The target is an anti-sigma factor antagonist from Pseudonocardiaceae: MTDGNEPPTTRISDSPGSSTVHVELVSNDEGRITLCGEIDHGVAPQLDDALDQLLAEGADRLVVDFQRLSFFDSACISALVRAHARVTERGGTVKLVNVDQYAHRVLQISGLLPLFDIEPET

The starting binder is a nanobody (VHH): EVQLVESGGGLVQPGRSLTLSCAASGFTVELYVMGWYRQAPGKQRELVAAIVRQYISYADSVKGRFTISRDNAKNSIYLQMNSLRPEDTALYYCAAAEMTPSRRHYWGQGTQVTVSS

Modelled complex:
Amino acid sequence: MTDGNEPPTTRISDSPGSSTVHVELVSNDEGRITLCGEIDHGVAPQLDDALDQLLAEGADRLVVDFQRLSFFDSACISALVRAHARVTERGGTVKLVNVDQYAHRVLQISGLLPLFDIEPET
Amino acid sequence: EVQLVESGGGLVQPGRSLTLSCAASGFTVELYVMGWYRQAPGKQRELVAAIVRQYISYADSVKGRFTISRDNAKNSIYLQMNSLRPEDTALYYCAAAEMTPSRRHYWGQGTQVTVSS
Repeated sequence: MTDGNEPPTTRISDSPGSSTVHVELVSNDEGRITLCGEIDHGVAPQLDDALDQLLAEGADRLVVDFQRLSFFDSACISALVRAHARVTERGGTVKLVNVDQYAHRVLQISGLLPLFDIEPET
Repeated sequence: EVQLVESGGGLVQPGRSLTLSCAASGFTVELYVMGWYRQAPGKQRELVAAIVRQYISYADSVKGRFTISRDNAKNSIYLQMNSLRPEDTALYYCAAAEMTPSRRHYWGQGTQVTVSS
């Protein structure tokens, strides 16, 4: 037996484990939530948690950043609807930024474009 | 004129159920973001559940116990509340928002839910 091969290790990773939500208070009244990777049922609750933090700190202008978003489903859409309801009830605003053609089409087909102030990807 | 009228509140024992109703007039509930909010004494008002188009969402504290529904023929929304707990005690409001970025919200007067032994 003279095969000195290491066992082949193949990792083809389109890993959903890299998916997350980041939160940042940008100013006294503006908060930013960045959607990273695939935002599905397992990750969407992190959006609610991020918003809890921002609202507790007094933010009333929410910016949701799609720049690093690769996929989202109905769970993410439901979380965005919750965010809109919670922020606008307090007189605040929700803006979506870096929205590419894919995300714009999903929001359009869902009938939800009118809910948001949308800034497209440049 | 836009009106929202809640009903169905009351005093119930822990573990029991209630159904809240909200009848809307002056707009079509199918075309609005509809929701239930609640406010306990000394607390901030919080979202309980929302429905828009086919999307339904709940606060974590009520998932699995509460169900929002919409009846377009009766122009109404409902909140089925099961397994009620003392911490669900609050004034419950029906709310509606236009499908716009605007801050135009319409509120009902609220219906009291009290969960106590």

The site is largely helical. One stretch of the target runs from S74 to R90 and mixes nonpolar I77, V81 and A85 with polar S78, H84 and T88 and charged R82, R86 and E89. A second, from S110 to D117, includes G111 and the hydrophobic L112, P114, L115 and F116. Residues are numbered sequentially along each chain, with no antibody scheme. All structures and binding effects here are computed estimates that only experiment could confirm.

Each design is compared with the parent sequence, meaning the best one so far. The first parent is the starting nanobody, which has no reliably modelled position on the target.

The first design, A50F + S57W in the binder's CDR2, is expected to be a weaker binder than the parent sequence. Two small side chains become large aromatics, and the nanobody still cannot be placed with confidence. There are no contacts to explain the result, and neither mutation is kept.

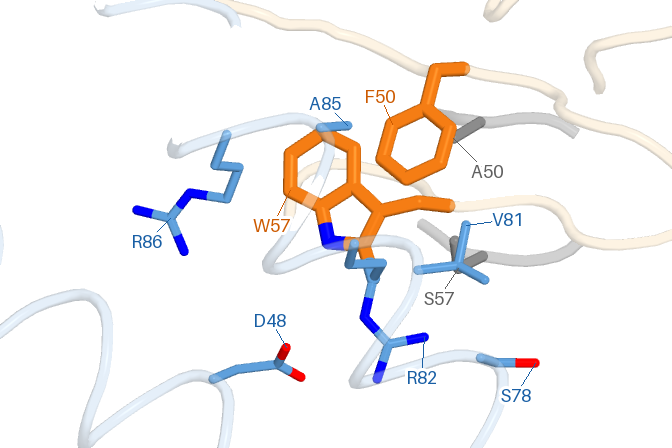
Binder mutations A50F + S57W are shown near target S78, V81, R82 and A85, with old side chains in gray, new ones in orange and target residues in blue. Here and below, any dashes link polar atoms that lie close in one sampled model; the description keeps to bonds found in a majority of the models.

Y55F + A97Q is expected to enhance affinity, and a defined complex now emerges. In CDR2, binder F55 lies against target S74, I77, S110 and L112, bridging the two stretches of the site. In CDR3, binder Q97 forms a hydrogen bond to target T88. A ring without a hydroxyl plausibly suits the nonpolar isoleucine and leucine, while glutamine offers reach and a polar tip that alanine lacks. The credit cannot be divided between the two, and both enter the parent sequence.

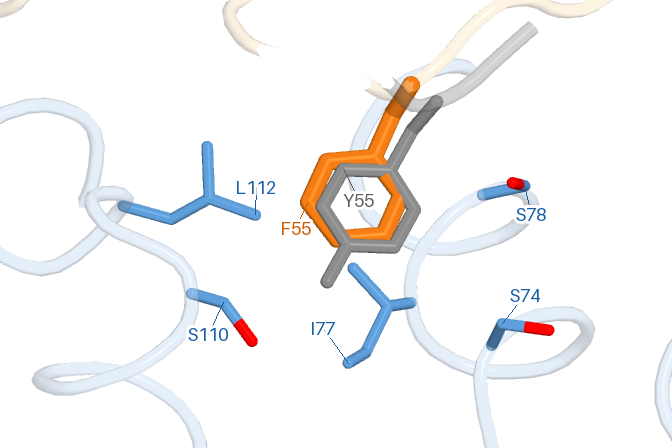
Binder Y55F is shown with target S74, I77, S78, S110 and L112.

The CDR2 pair I56T + S57A is superior by the score. Binder I56 only grazes target S78, whereas T56 makes a backbone hydrogen bond to it. Binder S57 rests on target R82, and A57 adds contact with V81, a natural partner for a methyl group.

The rest of the interface adjusts as well. Binder L47 meets target A85, and binder Y58 gains a backbone hydrogen bond to target R82. Against this, binder R103 loses its contacts with target G91 and T93, and binder D60 approaches the like-charged target D48. Closer seating of CDR2 along the helix may outweigh those costs. Both mutations are carried forward.

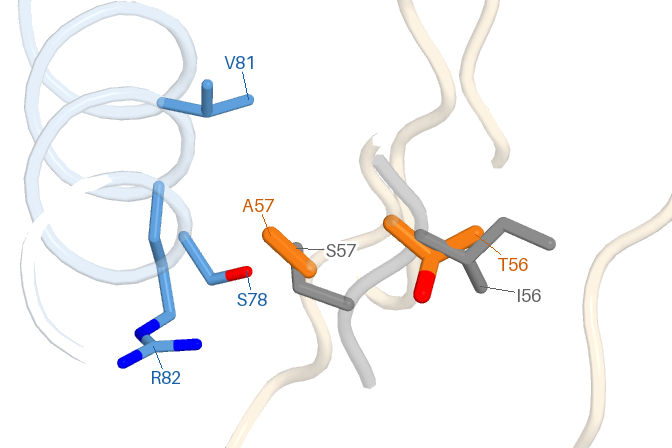
Binder I56T + S57A is shown beside target S78, V81 and R82.

Q97E is expected to reduce affinity sharply. The parent's Q97 hydrogen-bonds to target T88, but with glutamate there is no dependable model of the complex. The two side chains are nearly the same size, so chemistry is the likely cause: glutamate gives up the amide's hydrogen-bond donor and brings a charge that is costly to shield from water. Glutamine stays.

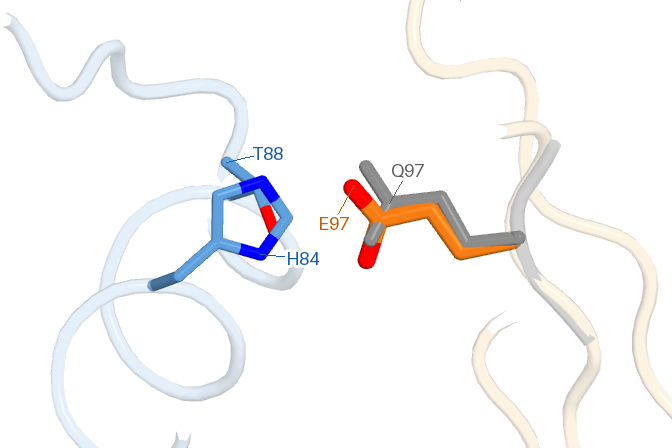
Binder Q97E, laid onto the parent's pose, is shown with target H84 and T88.

With F55Q, the nanobody is expected to be a much weaker binder. The parent's ring sits on target I77, S110 and L112, and the variant has no well-defined binding mode. A flexible, polar glutamine is probably a poor substitute for a broad nonpolar face against these aliphatic side chains. The parent sequence keeps F55.

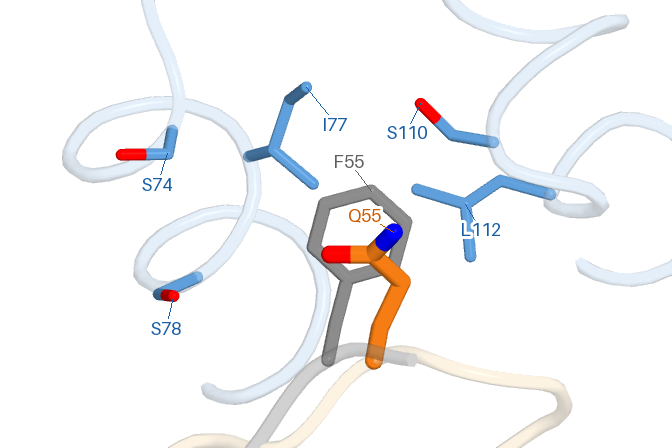
Binder F55Q is shown among target S74, I77, S78, S110 and L112.

H105L, in CDR3, is far inferior by the score and is set aside. Binder H105 lies against target T88, whereas L105 contacts target E89. One reading is that this polar end of the helix accepts an imidazole more readily than a pure hydrocarbon, which has little to offer a carboxylate. The shift in contact alone hardly explains so large a loss.

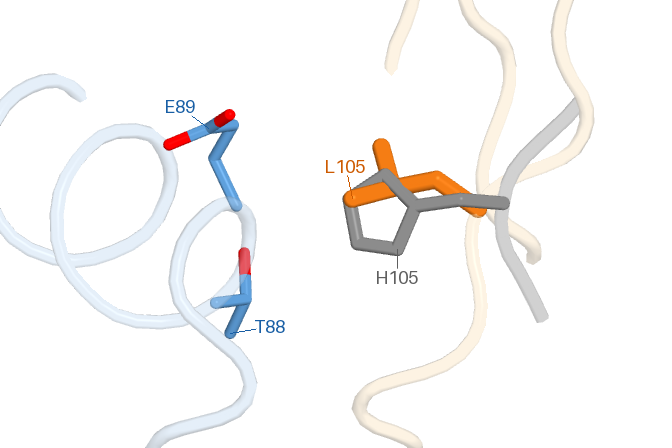
Binder H105L is shown next to target T88 and E89.

A50P + Y58F is expected to reduce affinity greatly. In the parent, binder A50 just brushes target V81 and binder Y58 makes its backbone hydrogen bond to target R82; the variant cannot be positioned reliably. Proline restricts the backbone and removes an amide hydrogen, which could distort the start of CDR2, though this design alone cannot separate the two mutations. The parent sequence is unchanged.

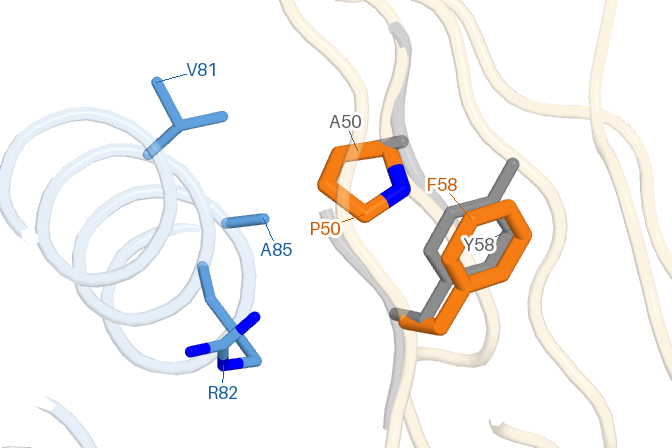
Binder A50P + Y58F, superimposed on the parent's pose, is shown with target V81, R82 and A85.

The reversion A57S is expected to give a weaker binder. Alanine contacts target V81 and R82, while serine rests on target S78 and hydrogen-bonds both to its backbone and to R82. The V81 contact disappears, as does that between binder L47 and target A85. The new hydrogen bonds apparently fail to repay the lost nonpolar packing and the cost of taking a hydroxyl out of water. This comparison isolates a benefit of A57, which is retained.

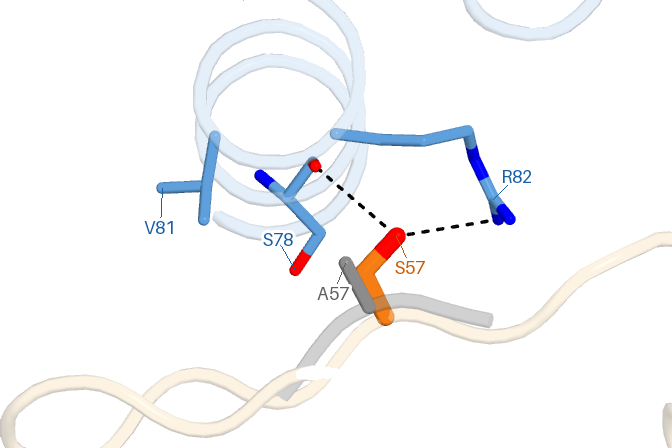
Binder A57S is shown with target S78, V81 and R82.

The design V52M + Q54S is far inferior by the score. The parent's V52 fits against target V81 and L112, and its Q54 makes only glancing contact with target S110. No trustworthy complex is obtained after the change. Methionine may be too long for a space that suits the compact valine, but a contribution from the serine cannot be excluded. Both are dropped.

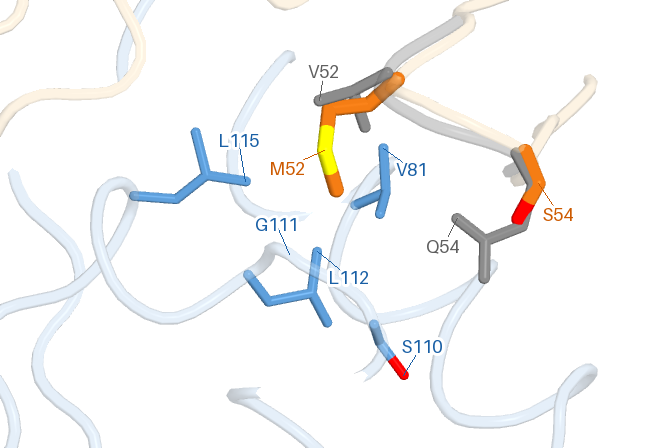
Binder V52M + Q54S is shown near target V81, S110, G111, L112 and L115.

V52M + T56F is likewise expected to be a much weaker binder and is not kept. It alters both the valine that meets target V81 and L112 and the threonine with a backbone hydrogen bond to target S78, and the placement again becomes uncertain. Two large losses sharing V52M cast suspicion on methionine. It is never tested alone, however, and a bulky ring at binder position 56 could be disruptive in itself.

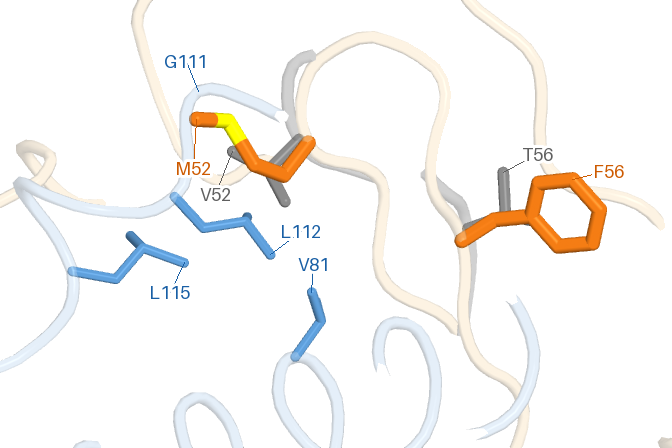
Binder V52M + T56F is shown with target V81, G111, L112 and L115.

V33P + R103W, spanning CDR1 and CDR3, is expected to reduce affinity. Binder P33 presses on target L115, which V33 scarcely reaches. Binder W103 settles against target H84 and F116, where arginine only skims those residues, L115 and D117. Packing seems fuller at both positions, so the contacts do not explain the loss; backbone strain from proline or removal of the arginine's charge may be involved. Neither mutation is adopted.

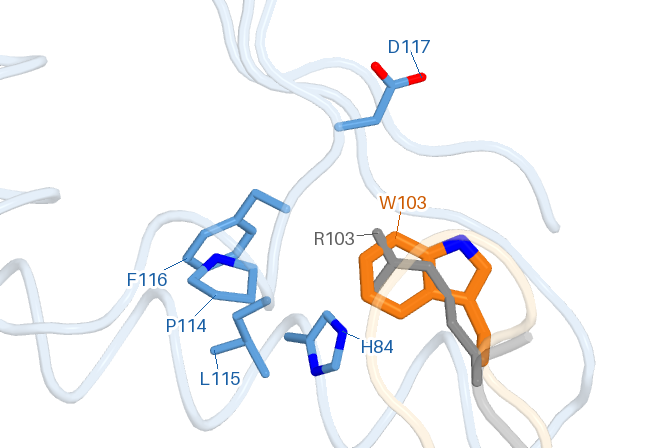
Binder R103W is shown with target H84, P114, L115, F116 and D117.

R53E + M99I is far inferior by the score. In the parent, binder R53 lies over target G111 and binder M99 covers target P114 and L115, while the variant has no dependable pose. Reversing a charge could be unfavorable against a target that is acidic overall, and branched isoleucine may not follow the surface as flexible methionine does. Either could be responsible, and the parent sequence keeps both original residues.

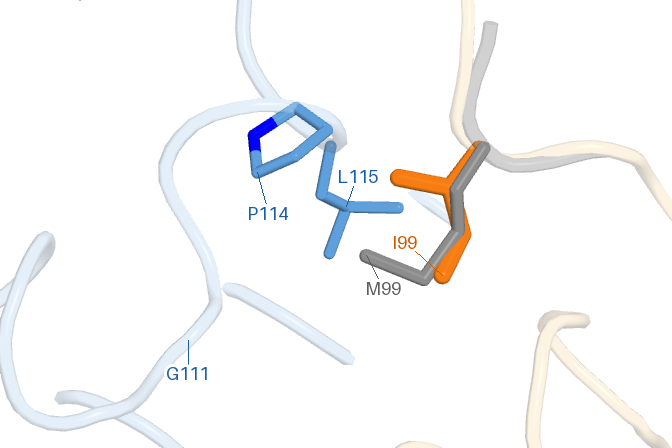
Binder M99I, laid onto the parent's pose, is shown with target G111, P114 and L115.

Y58F alone is expected to leave affinity essentially unchanged, and the parent sequence retains tyrosine. Both residues make the backbone hydrogen bond to target R82, which has no need of the phenolic hydroxyl. This neutral result points to A50P, alone or in combination, as the source of the large loss in A50P + Y58F.

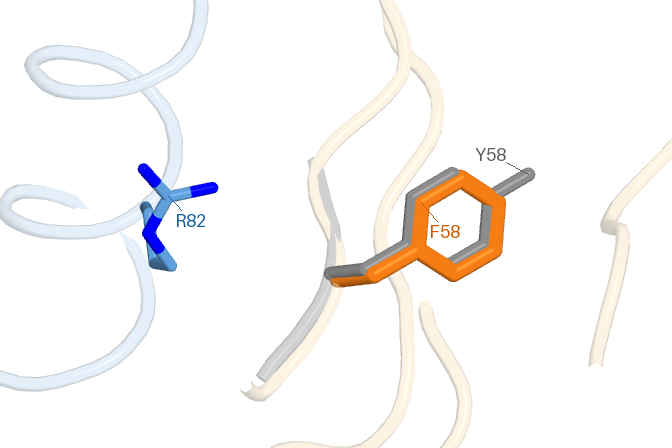
Binder Y58F is shown beside target R82.

V33L is expected to enhance affinity greatly. Leucine is one carbon longer than valine and turns a marginal touch on target L115 into real packing. Elsewhere, binder Q97 gains a hydrogen bond to target H84, and binder R103 now lies against target F116 and hydrogen-bonds to its backbone. The longer side chain probably fills a hydrophobic gap and helps CDR3 settle. Since the earlier P33 also reaches L115, that contact by itself does not guarantee a gain. L33 joins the parent sequence.

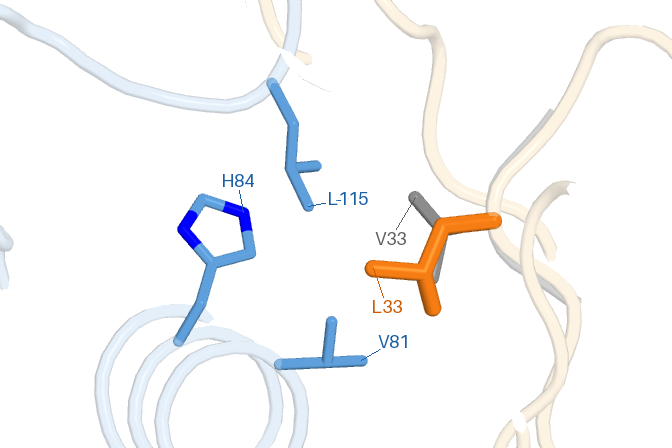
Binder V33L is shown with target V81, H84 and L115.

With Y58N, the nanobody is expected to be a stronger binder, and the mutation is carried forward. The backbone hydrogen bond to target R82 persists, and binder A57 gains contact with target S78. Meanwhile binder Y37 loses a hydrogen bond to the backbone of target A85, and binder R103 loses its packing against target F116. A smaller polar residue may let CDR2 sit more comfortably than either aromatic does, but these mixed changes give no clear explanation.

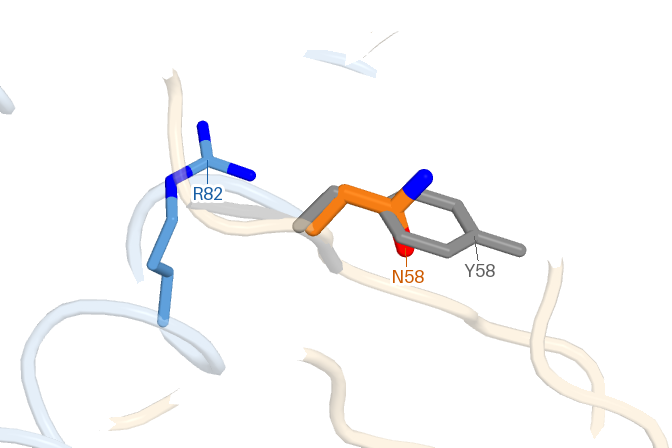
Binder Y58N is shown next to target R82.

R53S is inferior by the score. In the current parent, binder R53 hydrogen-bonds to the backbone of target G111 and lies along G111 and L112. Serine bonds to the backbone of target S110 instead and lacks that packing, although binder A57 picks up contact with target V81. Arginine's advantage seems to be a long aliphatic stem combined with a hydrogen-bonding tip, and it stays.

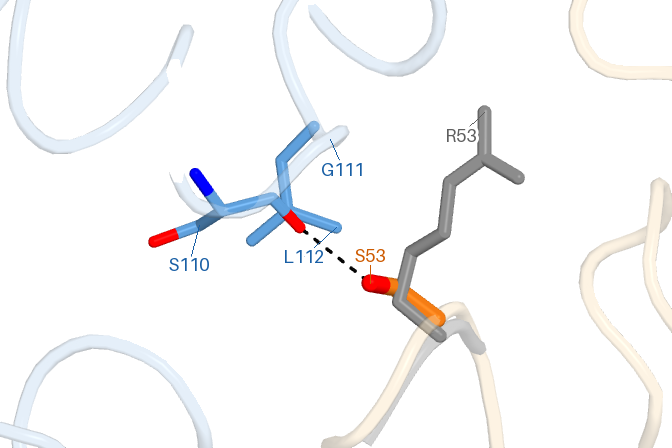
Binder R53S is shown with target S110, G111 and L112.

R103V is expected to reduce affinity. The parent's R103 hydrogen-bonds to the backbone of target L115, whereas valine only brushes target T88, G91 and G92. CDR3 rearranges: binder M99 trades target P114 for L112, and binder P101 meets target F116 and D117. These new contacts apparently do not replace a long side chain able to donate a hydrogen bond, and arginine is retained.

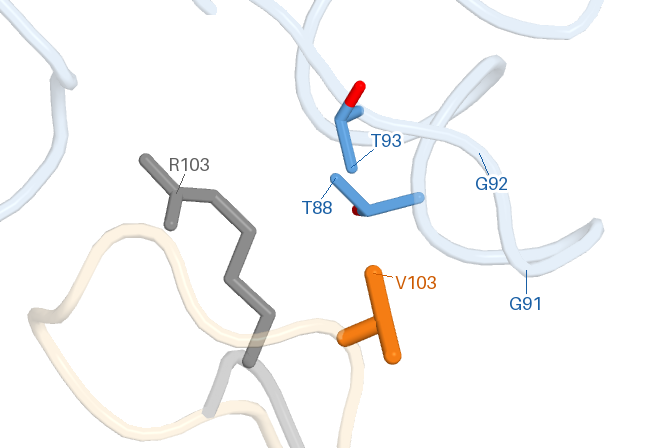
Binder R103V is shown with target T88, G91, G92 and T93, with the parent laid onto the variant's pose.

The best design overall carries V33L + Y55F + I56T + S57A + Y58N + A97Q. It has a confidently modelled interface and is expected to be a much stronger binder than the starting nanobody.

Its sequence is: EVQLVESGGGLVQPGRSLTLSCAASGFTVELYLMGWYRQAPGKQRELVAAIVRQFTANADSVKGRFTISRDNAKNSIYLQMNSLRPEDTALYYCAAQEMTPSRRHYWGQGTQVTVSS

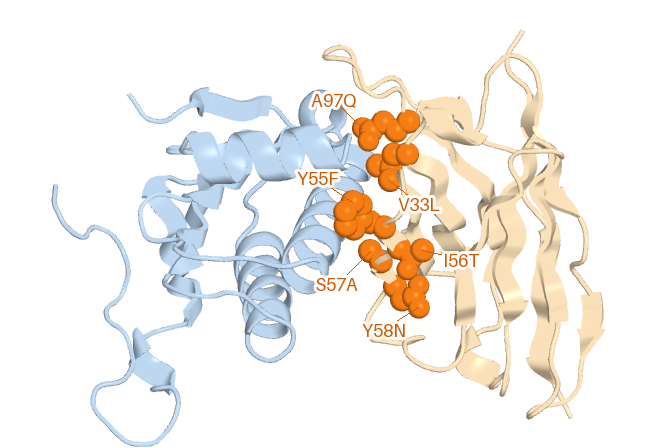
The whole final complex is shown with the target in pale blue, the binder in pale orange and the side chains that differ from the start as orange spheres.

For this target, the predictions favor a binder that covers the hydrophobic surface with nonpolar side chains of well-matched size. Binder F55 lies on target I77 and L112, binder V52 on target V81 and L112, binder L33 on target L115, and binder M99 on target P114 and L115. Single mutations support F55 and L33, while the evidence for V52 and M99 comes only from paired changes. Along target S78 and R82, the preference is for modest side chains at binder positions 56 to 58, with alanine between two residues that make backbone hydrogen bonds.

Around this core, the predictions favor polar residues: a neutral amide at binder 97 for target H84 and T88, histidine at binder 105 beside T88, and arginines at binder 53 and 103 that reach the target backbone at G111 and L115. The framework completes the modelled interface, though no design tests it. Binder L47 rests on target R82, A85 and R86, and binder Y37 and W107 contact target E89, which forms a salt bridge with binder R45.

The computed results argue against glutamine at binder 55, a negative charge at 97, leucine at 105, serine at 57 and short replacements for either arginine. Less directly, they also discourage proline at 50 and methionine at 52. An added hydrogen bond or contact is not enough by itself to improve predicted affinity, and each is best weighed against the packing it displaces.